The target is the divalent-cation tolerance protein CutA from Pirellulaceae: MDDRPQLVVCLTTVSDQQQAETLAQSLIDQHLAACVQIDAPIKSYYRWDGKICVDPEVRLVIKTAADQSDALMRGLQKLHPYTQPQIVMLPCSDADPGYVDWVRRSINGETRQ

The starting nanobody, numbered sequentially along its chain: QVQLVESGGGLVQAGDSLRLSCAASGRTEDIKAVAWFRQAPGKEREFVAAIQLGLGVTYYADSVRGRFTISKDNAKNTVNLRMNSLKSEDTAIYYCAAIPSLRGQQIKRAEDYDYWGQGTQVTVSS

The predicted pose of the binder on its target:
Amino acid sequence: MDDRPQLVVCLTTVSDQQQAETLAQSLIDQHLAACVQIDAPIKSYYRWDGKICVDPEVRLVIKTAADQSDALMRGLQKLHPYTQPQIVMLPCSDADPGYVDWVRRSINGETRQ
Amino acid sequence: QVQLVESGGGLVQAGDSLRLSCAASGRTEDIKAVAWFRQAPGKEREFVAAIQLGLGVTYYADSVRGRFTISKDNAKNTVNLRMNSLKSEDTAIYYCAAIPSLRGQQIKRAEDYDYWGQGTQVTVSS
């Protein structure tokens, strides 16, 4: 059985909607992602300098092909507004073959839907 | 350590234009956002405009929208505030501020800025 993942979902956060929209547009424009979904605002709890911090953030859910994941990582590191951003790749255990095909065409600059 | 120096303030007439500059020195490669705040006598310090340097996202207070433009001058390593159609209500001390490490700070909130300049006076006469 070939169980290689074909898609990845990448999670990252920024501090507001304007940053999220700008980042999402850049990822699509550079063909690093096929789809970028922007969630409703969230609260992030984390420890910093010995204290619990709570910040409002906006999460991006990024879809791309597994073999594009290294390019996406490098692109996010360059584009991301944070000094030390959360960038987490989640391999998909399965995906609809038609969706996978659409994703691969989208990141190759082909947009026939 | 980052030091910020504002310049370009002065006395102008209502309707005039003025350009403020914020020059940064020290470890400037760490700066992720720069903002302008202002404070009129007897009032609280208020947000004016900001730029997030990585993505180039700009932010404006409602009171200055369409009249003020914030931009980065890479050649001079300054952040500039072009102020058009000035009103007497714009009279204030204008402060440049910077965030050196961005992680979740709110760009419009003064308390989230670590470095501050000494300010430059802008006076708009009628």

All structures and outcomes here are computed predictions rather than measurements, and real binding may differ.

## Design 1: L55I

Binder L55, in CDR2, rests against target Q19, T22, L23, L79 and P81. With isoleucine there, predicted affinity is lower, and the starting nanobody remains the reference. The variant cannot be placed reliably, but since the two side chains are isomers, the likely problem is shape: isoleucine branches closer to the backbone.

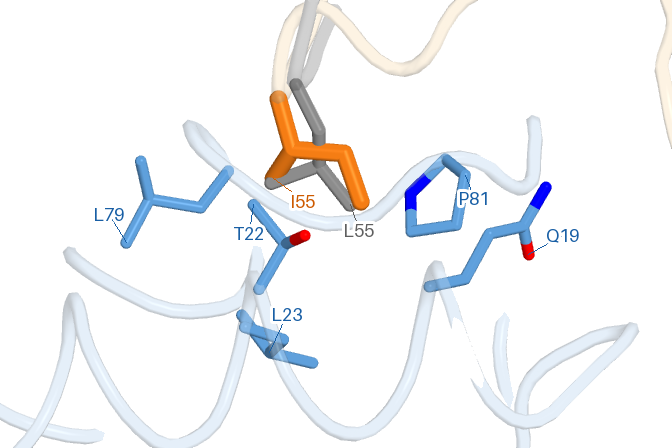
L55I, with the old side chain in gray, the new in orange, and target Q19, T22, L23, L79 and P81 in blue. The close-ups each come from a single predicted structure, whose polar contacts are dashed; a bond that most other predictions lack is treated as absent in the text.

## Design 2: G104D

G104 in CDR3 only grazes target S15, D55 and Y82. Aspartate lowers predicted affinity and leaves the binding mode uncertain. There may be little room for a side chain, particularly an acidic one near target D55.

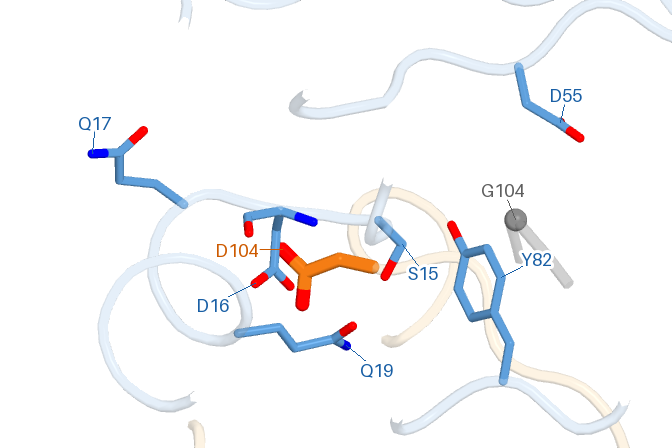
G104D overlaid on the earlier pose, with target S15, D55 and Y82.

## Design 3: S101D

S101, also in CDR3, makes glancing contact with target T83. Predicted affinity is higher with aspartate, and this design becomes the reference.

D101 packs against target T83 and hydrogen-bonds to its backbone, probably because the carboxylate reaches an amide that serine cannot. Binder R103 gains packing on target Y82 and a hydrogen bond to the Q84 backbone. Binder K32 moves from target T83 to P81, while binder L102 gives up its hydrogen bonds to T83.

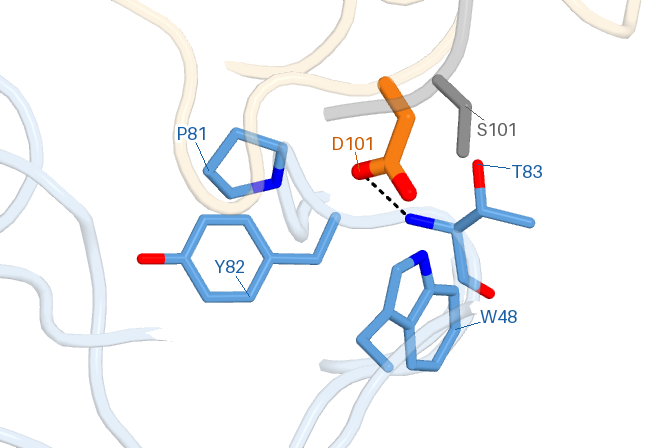
S101D beside target W48, P81, Y82 and T83.

## Design 4: E29D+V57I+D101S

Binder E29 has no lasting contact, V57 lies on target Q18, Q19 and T22, and D101 holds target T83. Together the replacements give lower predicted affinity and are dropped. D29 stays clear and I57 keeps valine's partners, but S101 scarcely reaches T83, and binder R103 loses its bond to target Q84. The return to serine is the likeliest cause, though the others may contribute.

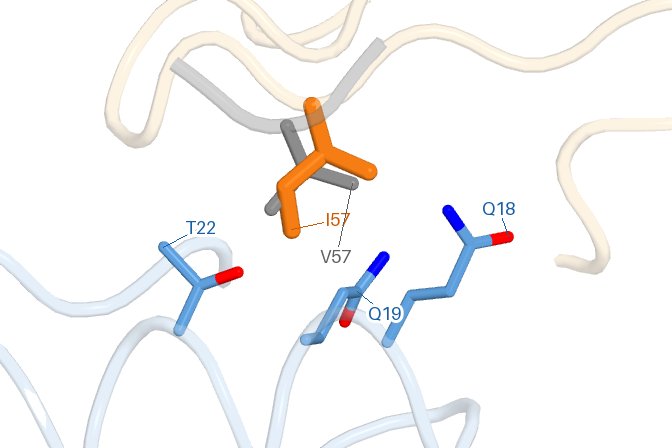
V57I against target Q18, Q19 and T22.

## Design 5: T58A

T58 in CDR2 hydrogen-bonds through its backbone to target Q18. Alanine leaves predicted affinity about the same, and the reference keeps threonine. The bond survives, as expected of a main-chain interaction, so the side chain seems to add little.

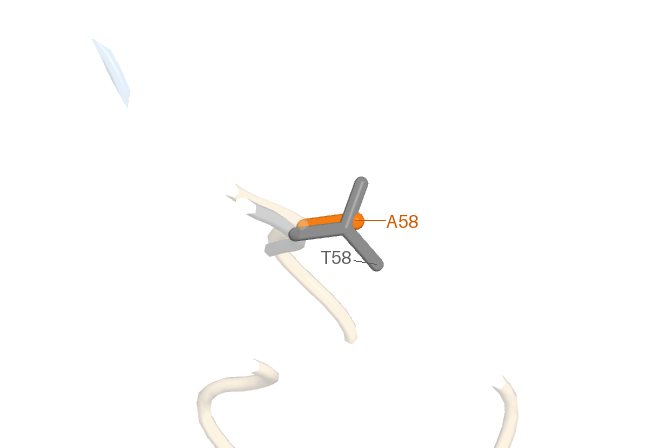
T58A, with no target residue near enough to be drawn.

## Design 6: L102V

Binder L102 leans on the rings of target P81 and Y82. Shortening it to valine lowers predicted affinity. V102 touches the same residues, and binder L55 gains contact with target T22, so the contacts alone do not explain the loss. Valine may simply fit the rings less closely.

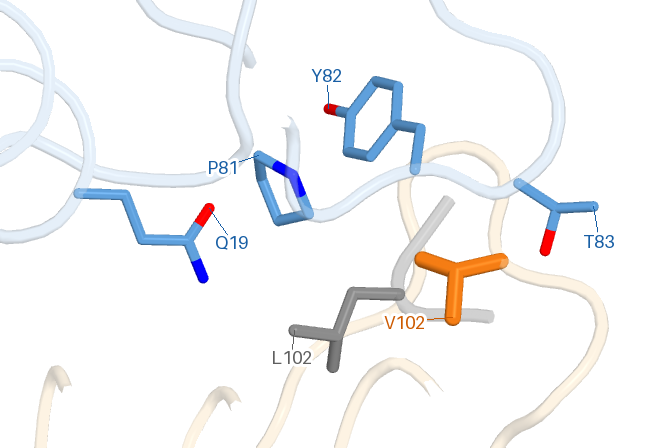
L102V near target Q19, P81, Y82 and T83.

## Design 7: Q52K

Q52 in CDR2 sits against target P81. With lysine, predicted affinity is far lower, and no dependable complex emerges. A plausible reason is the cost of partly burying a positive charge beside a nonpolar proline ring.

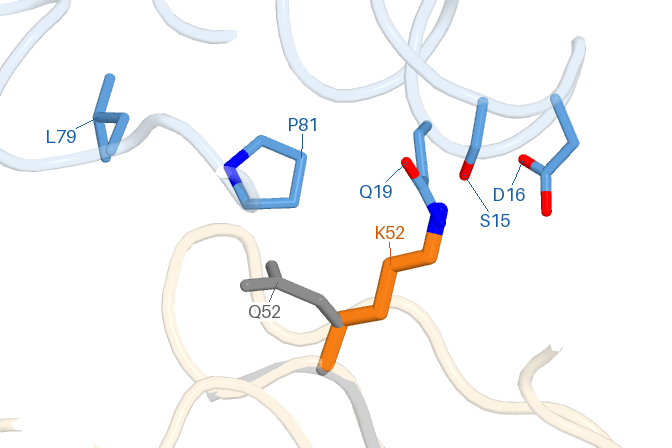
Q52K overlaid on the earlier pose, with target Q19, L79 and P81.

## Design 8: V57A+Y59F+R103H

Binder V57 covers target Q18, Q19 and T22, while binder Y59 hydrogen-bonds to target D16 and Q19 and touches D16 and Q18. Binder R103 lies against target Y46, W48 and Y82 and bonds to the Q84 backbone. The combination has far lower predicted affinity, with no trustworthy placement. It removes packing surface, a hydroxyl and a guanidinium at once, so the blame cannot be apportioned.

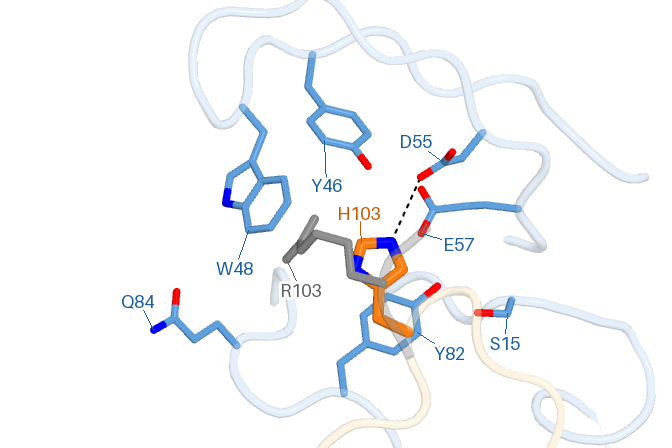
R103H among target Y46, W48, Y82 and Q84.

## Design 9: Y59H

Here binder Y59, the hydrogen-bond partner of target D16 and Q19, is replaced alone. Predicted affinity comes out lower. H59 merely brushes target Q18, probably being too short to make tyrosine's bonds. Despite some new contacts elsewhere, binder Q52 and L55 leave target P81, and binder T58 loses its bond to Q18, suggesting that tyrosine helps seat CDR2.

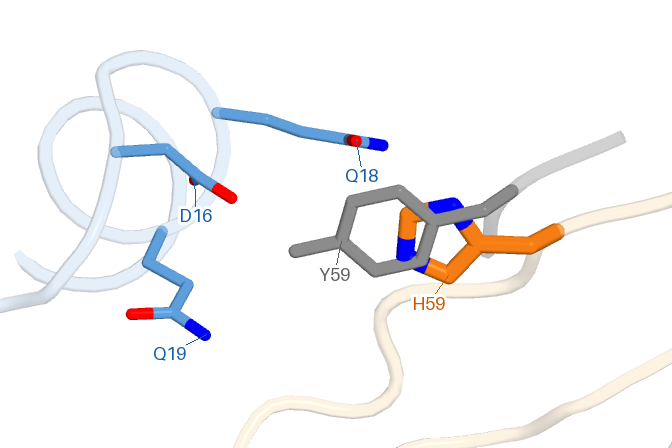
Y59H beside target D16, Q18 and Q19.

## Design 10: R103S

Binder R103 spans target Y46, W48 and Y82 and reaches the Q84 backbone. Cutting it back to serine gives lower predicted affinity. Only the Y82 contact remains, and binder K32 and L102 both come away from target P81. This aromatic patch appears to need a long side chain that can lie along the rings and still donate a hydrogen bond.

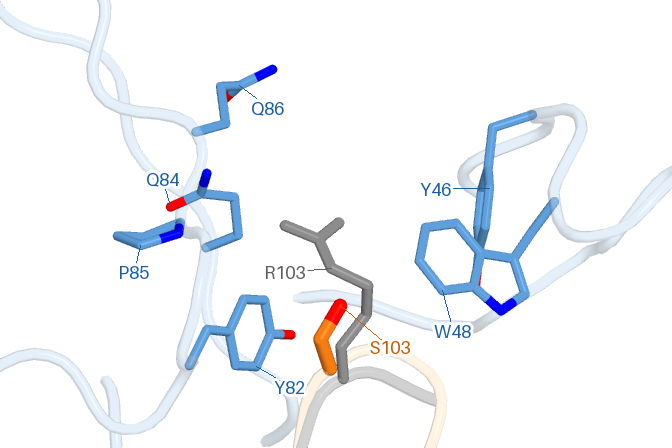
R103S with target Y46, W48, Y82 and Q84.

## Design 11: Q52L

Binder Q52, resting on target P81, now becomes leucine. Predicted affinity is higher, and the new reference carries Q52L+S101D.

L52 packs against target Q19 instead. Binder K32 gains a hydrogen bond to the backbone of target H80, and binder D101 adds contact with target Y82. Taken with the lysine result, this suggests a sheltered position where a nonpolar side chain is cheaper to bury than an amide or a charge.

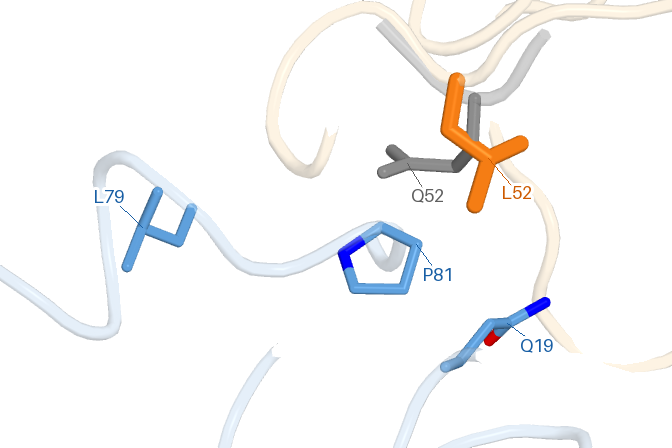
Q52L near target Q19, L79 and P81.

## Design 12: L52V+Y59F+R103T

In this reference, binder L52 touches target Q19, and binder Y59 bonds to target D16 and Q19. Binder R103 meets target Y46, Y82 and the Q84 backbone. Replacing all three leaves predicted affinity far lower and the complex poorly defined. Each replacement sacrifices reach or hydrogen bonding, but none is isolated here.

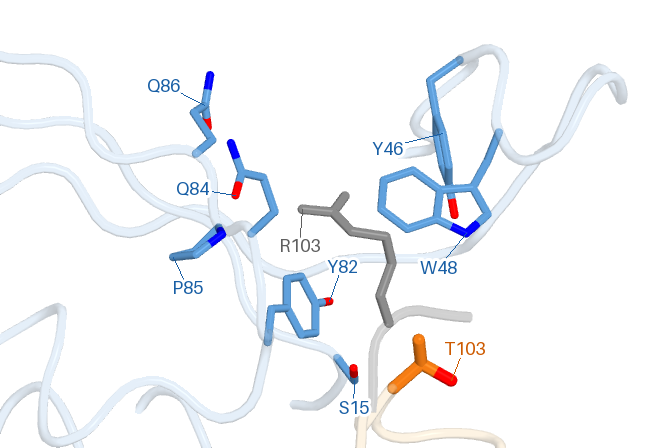
R103T overlaid on the earlier pose, with target Y46, W48, Y82 and Q84.

## Design 13: Q105N

Q105 in CDR3 has no persistent partner on the target. Predicted affinity is lower with asparagine, which skims target S15 and P56. Binder L102 regains its bonds to target T83, binder K32 leaves target H80 and P81 for T83, and binder D101 loses target Y82. This resembles the starting arrangement, so the effect may be indirect, acting through loop conformation.

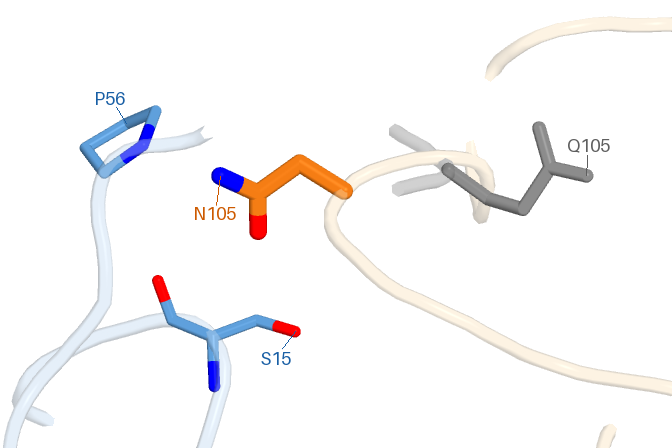
Q105N beside target S15 and P56.

## Design 14: K32G+Y59H+G104L

K32 in CDR1 bonds to the target H80 backbone and touches P81. Binder Y59 bonds to target D16 and Q19, and binder G104 lies at the edge of target Y46 and D55. Predicted affinity is far lower for this trio, and its binding mode is unresolved. Y59H was already unfavorable alone; removing the lysine and crowding position 104 may add to the cost.

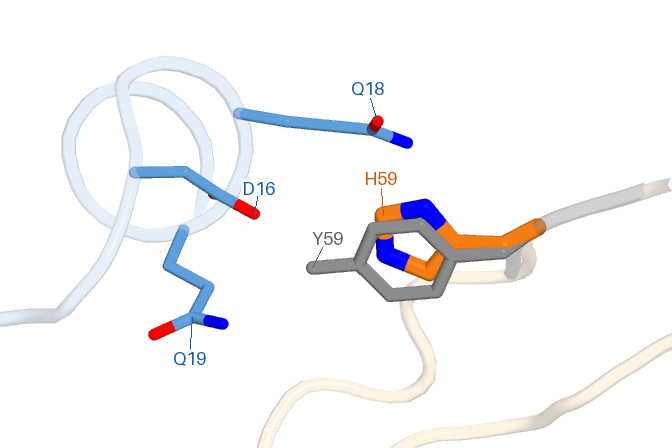
Y59H overlaid on the earlier pose, with target D16, Q18 and Q19.

## Design 15: G54A+P100V+Q106N

Binder G54 only just reaches target K78 and L79, binder P100 bonds through its backbone to target T83, and binder Q106 makes no regular contact. The result is higher predicted affinity, and all three replacements join the reference.

A54 now packs against target L79, V100 keeps the backbone bond, and N106 stays off the interface. Binder L55 trades target P81 for T22. A methyl group meeting a leucine is an appealing explanation, but removing proline could also let CDR3 settle better, and no single replacement can take the credit.

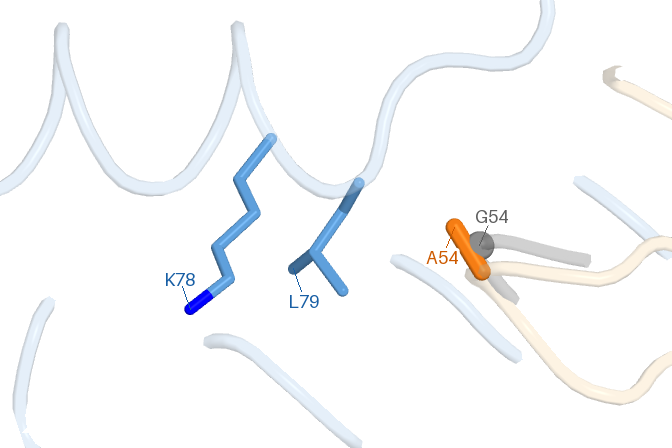
G54A beside target K78 and L79.

## Design 16: V57Q+D101N+R103Q

Binder V57 sits on target Q18 and T22, and binder D101 packs against target Y82 and T83, hydrogen-bonding to the latter. Binder R103 engages target Y46, W48, Y82 and Q84. With amides at all three positions, predicted affinity is far lower, and no convincing arrangement is found. Neutralizing the CDR3 charges may be responsible, as may making position 57 polar.

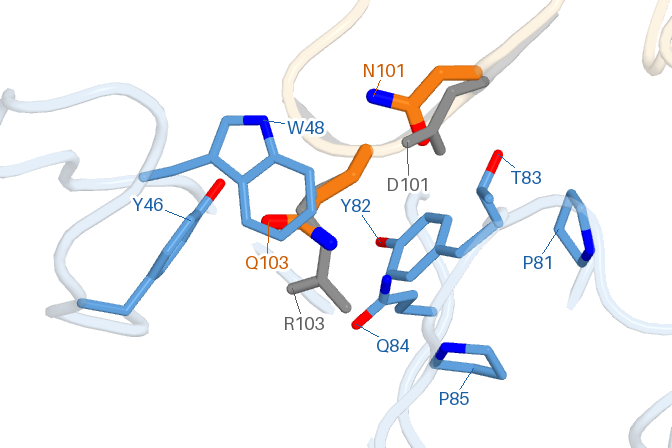
R103Q and D101N overlaid on the earlier pose, with target Y46, W48, Y82, T83 and Q84.

## Design 17: R103Y

Tyrosine replaces binder R103, which lies on target Y46, W48 and Y82 and bonds to the Q84 backbone. This lowers predicted affinity. Y103 keeps Y46 and W48 but loses Y82 and the hydrogen bond, while binder K32 slips from target H80 and P81 to T83. Aromatic packing apparently cannot substitute for arginine's flexible reach and charged, hydrogen-bonding tip.

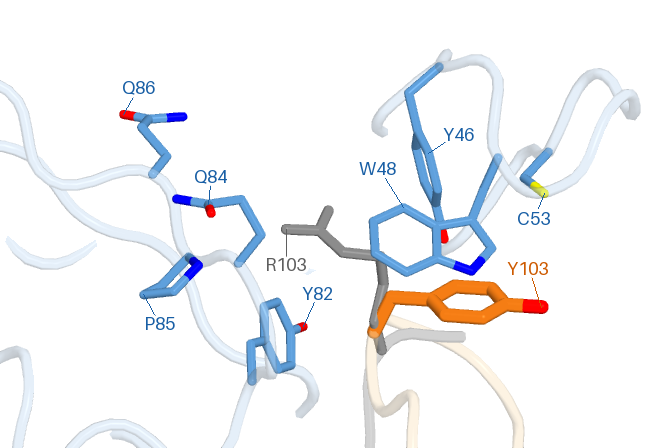
R103Y among target Y46, W48, Y82 and Q84.

## Design 18: L102I

Binder L102 now shares a main-chain hydrogen bond with target P81, besides packing against P81 and Y82. The isoleucine design has lower predicted affinity. I102 retains only the P81 packing, binder K32 loses target H80 and P81, and binder D101 loses target Y82. Since valine also fell short, branching next to the backbone probably suits this site poorly.

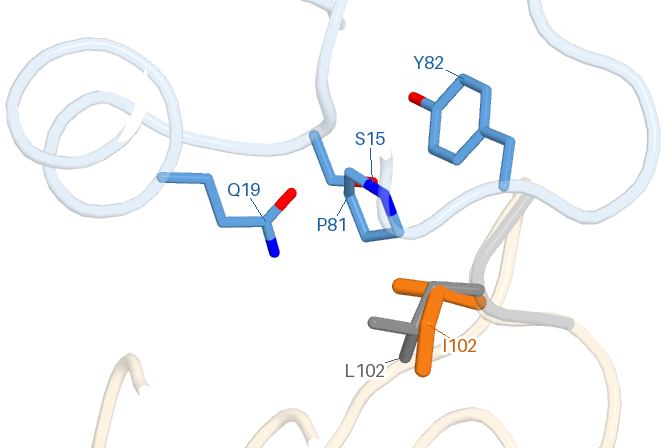
L102I near target S15, Q19, P81 and Y82.

## Design 19: L55Y

Binder L55 nestles among the target's helical residues T22, L23 and L79. Tyrosine makes predicted affinity far lower, with no reliable pose to inspect. Its ring is probably too large and its hydroxyl too polar. Together with the isoleucine result, this points to a site that selects for leucine's shape.

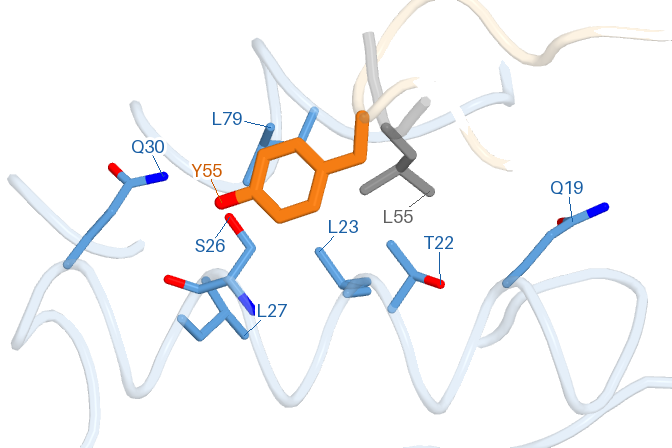
L55Y overlaid on the earlier pose, with target T22, L23, S26 and L79.

## What the target wants

The best design carries Q52L+G54A+P100V+S101D+Q106N. Its predicted affinity is far higher than the starting nanobody's, and its interface is modelled with confidence.

Its sequence is: QVQLVESGGGLVQAGDSLRLSCAASGRTEDIKAVAWFRQAPGKEREFVAAILLALGVTYYADSVRGRFTISKDNAKNTVNLRMNSLKSEDTAIYYCAAIVDLRGQNIKRAEDYDYWGQGTQVTVSS

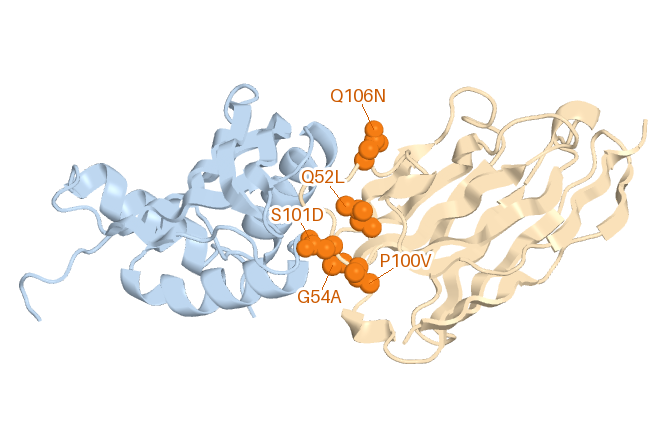
The final complex, with the target in pale blue, the binder in pale orange and the side chains that differ from the start as orange spheres.

The predictions favor a closely fitted, largely nonpolar CDR2 against the target's helices. Binder L52 lies on target Q19, binder L55 on target T22, L23 and L79, and binder V57 on target Q18 and T22. Binder A54 adds packing on target L79, though it was tested only alongside V100 and N106. Binder position 59 favors tyrosine, which hydrogen-bonds to target D16 and Q19, whereas position 58 works through its backbone and tolerates alanine.

Along the target loop from H80 to Q84, the predictions favor hydrogen bonds to the main chain: from binder K32 to target H80, L102 to P81, D101 to T83 and R103 to Q84. In CDR3 that calls for aspartate at 101, leucine at 102 and arginine at 103, which also covers target Y46, W48 and Y82.

On the binder, they argue against lysine at 52, branching next to the backbone at 55 or 102, a bulky ring at 55, histidine at 59, a short or aromatic residue at 103, and aspartate in place of G104. Even shortening Q105, which has no steady partner, lowers predicted affinity, so the residues that shape CDR3 deserve care too.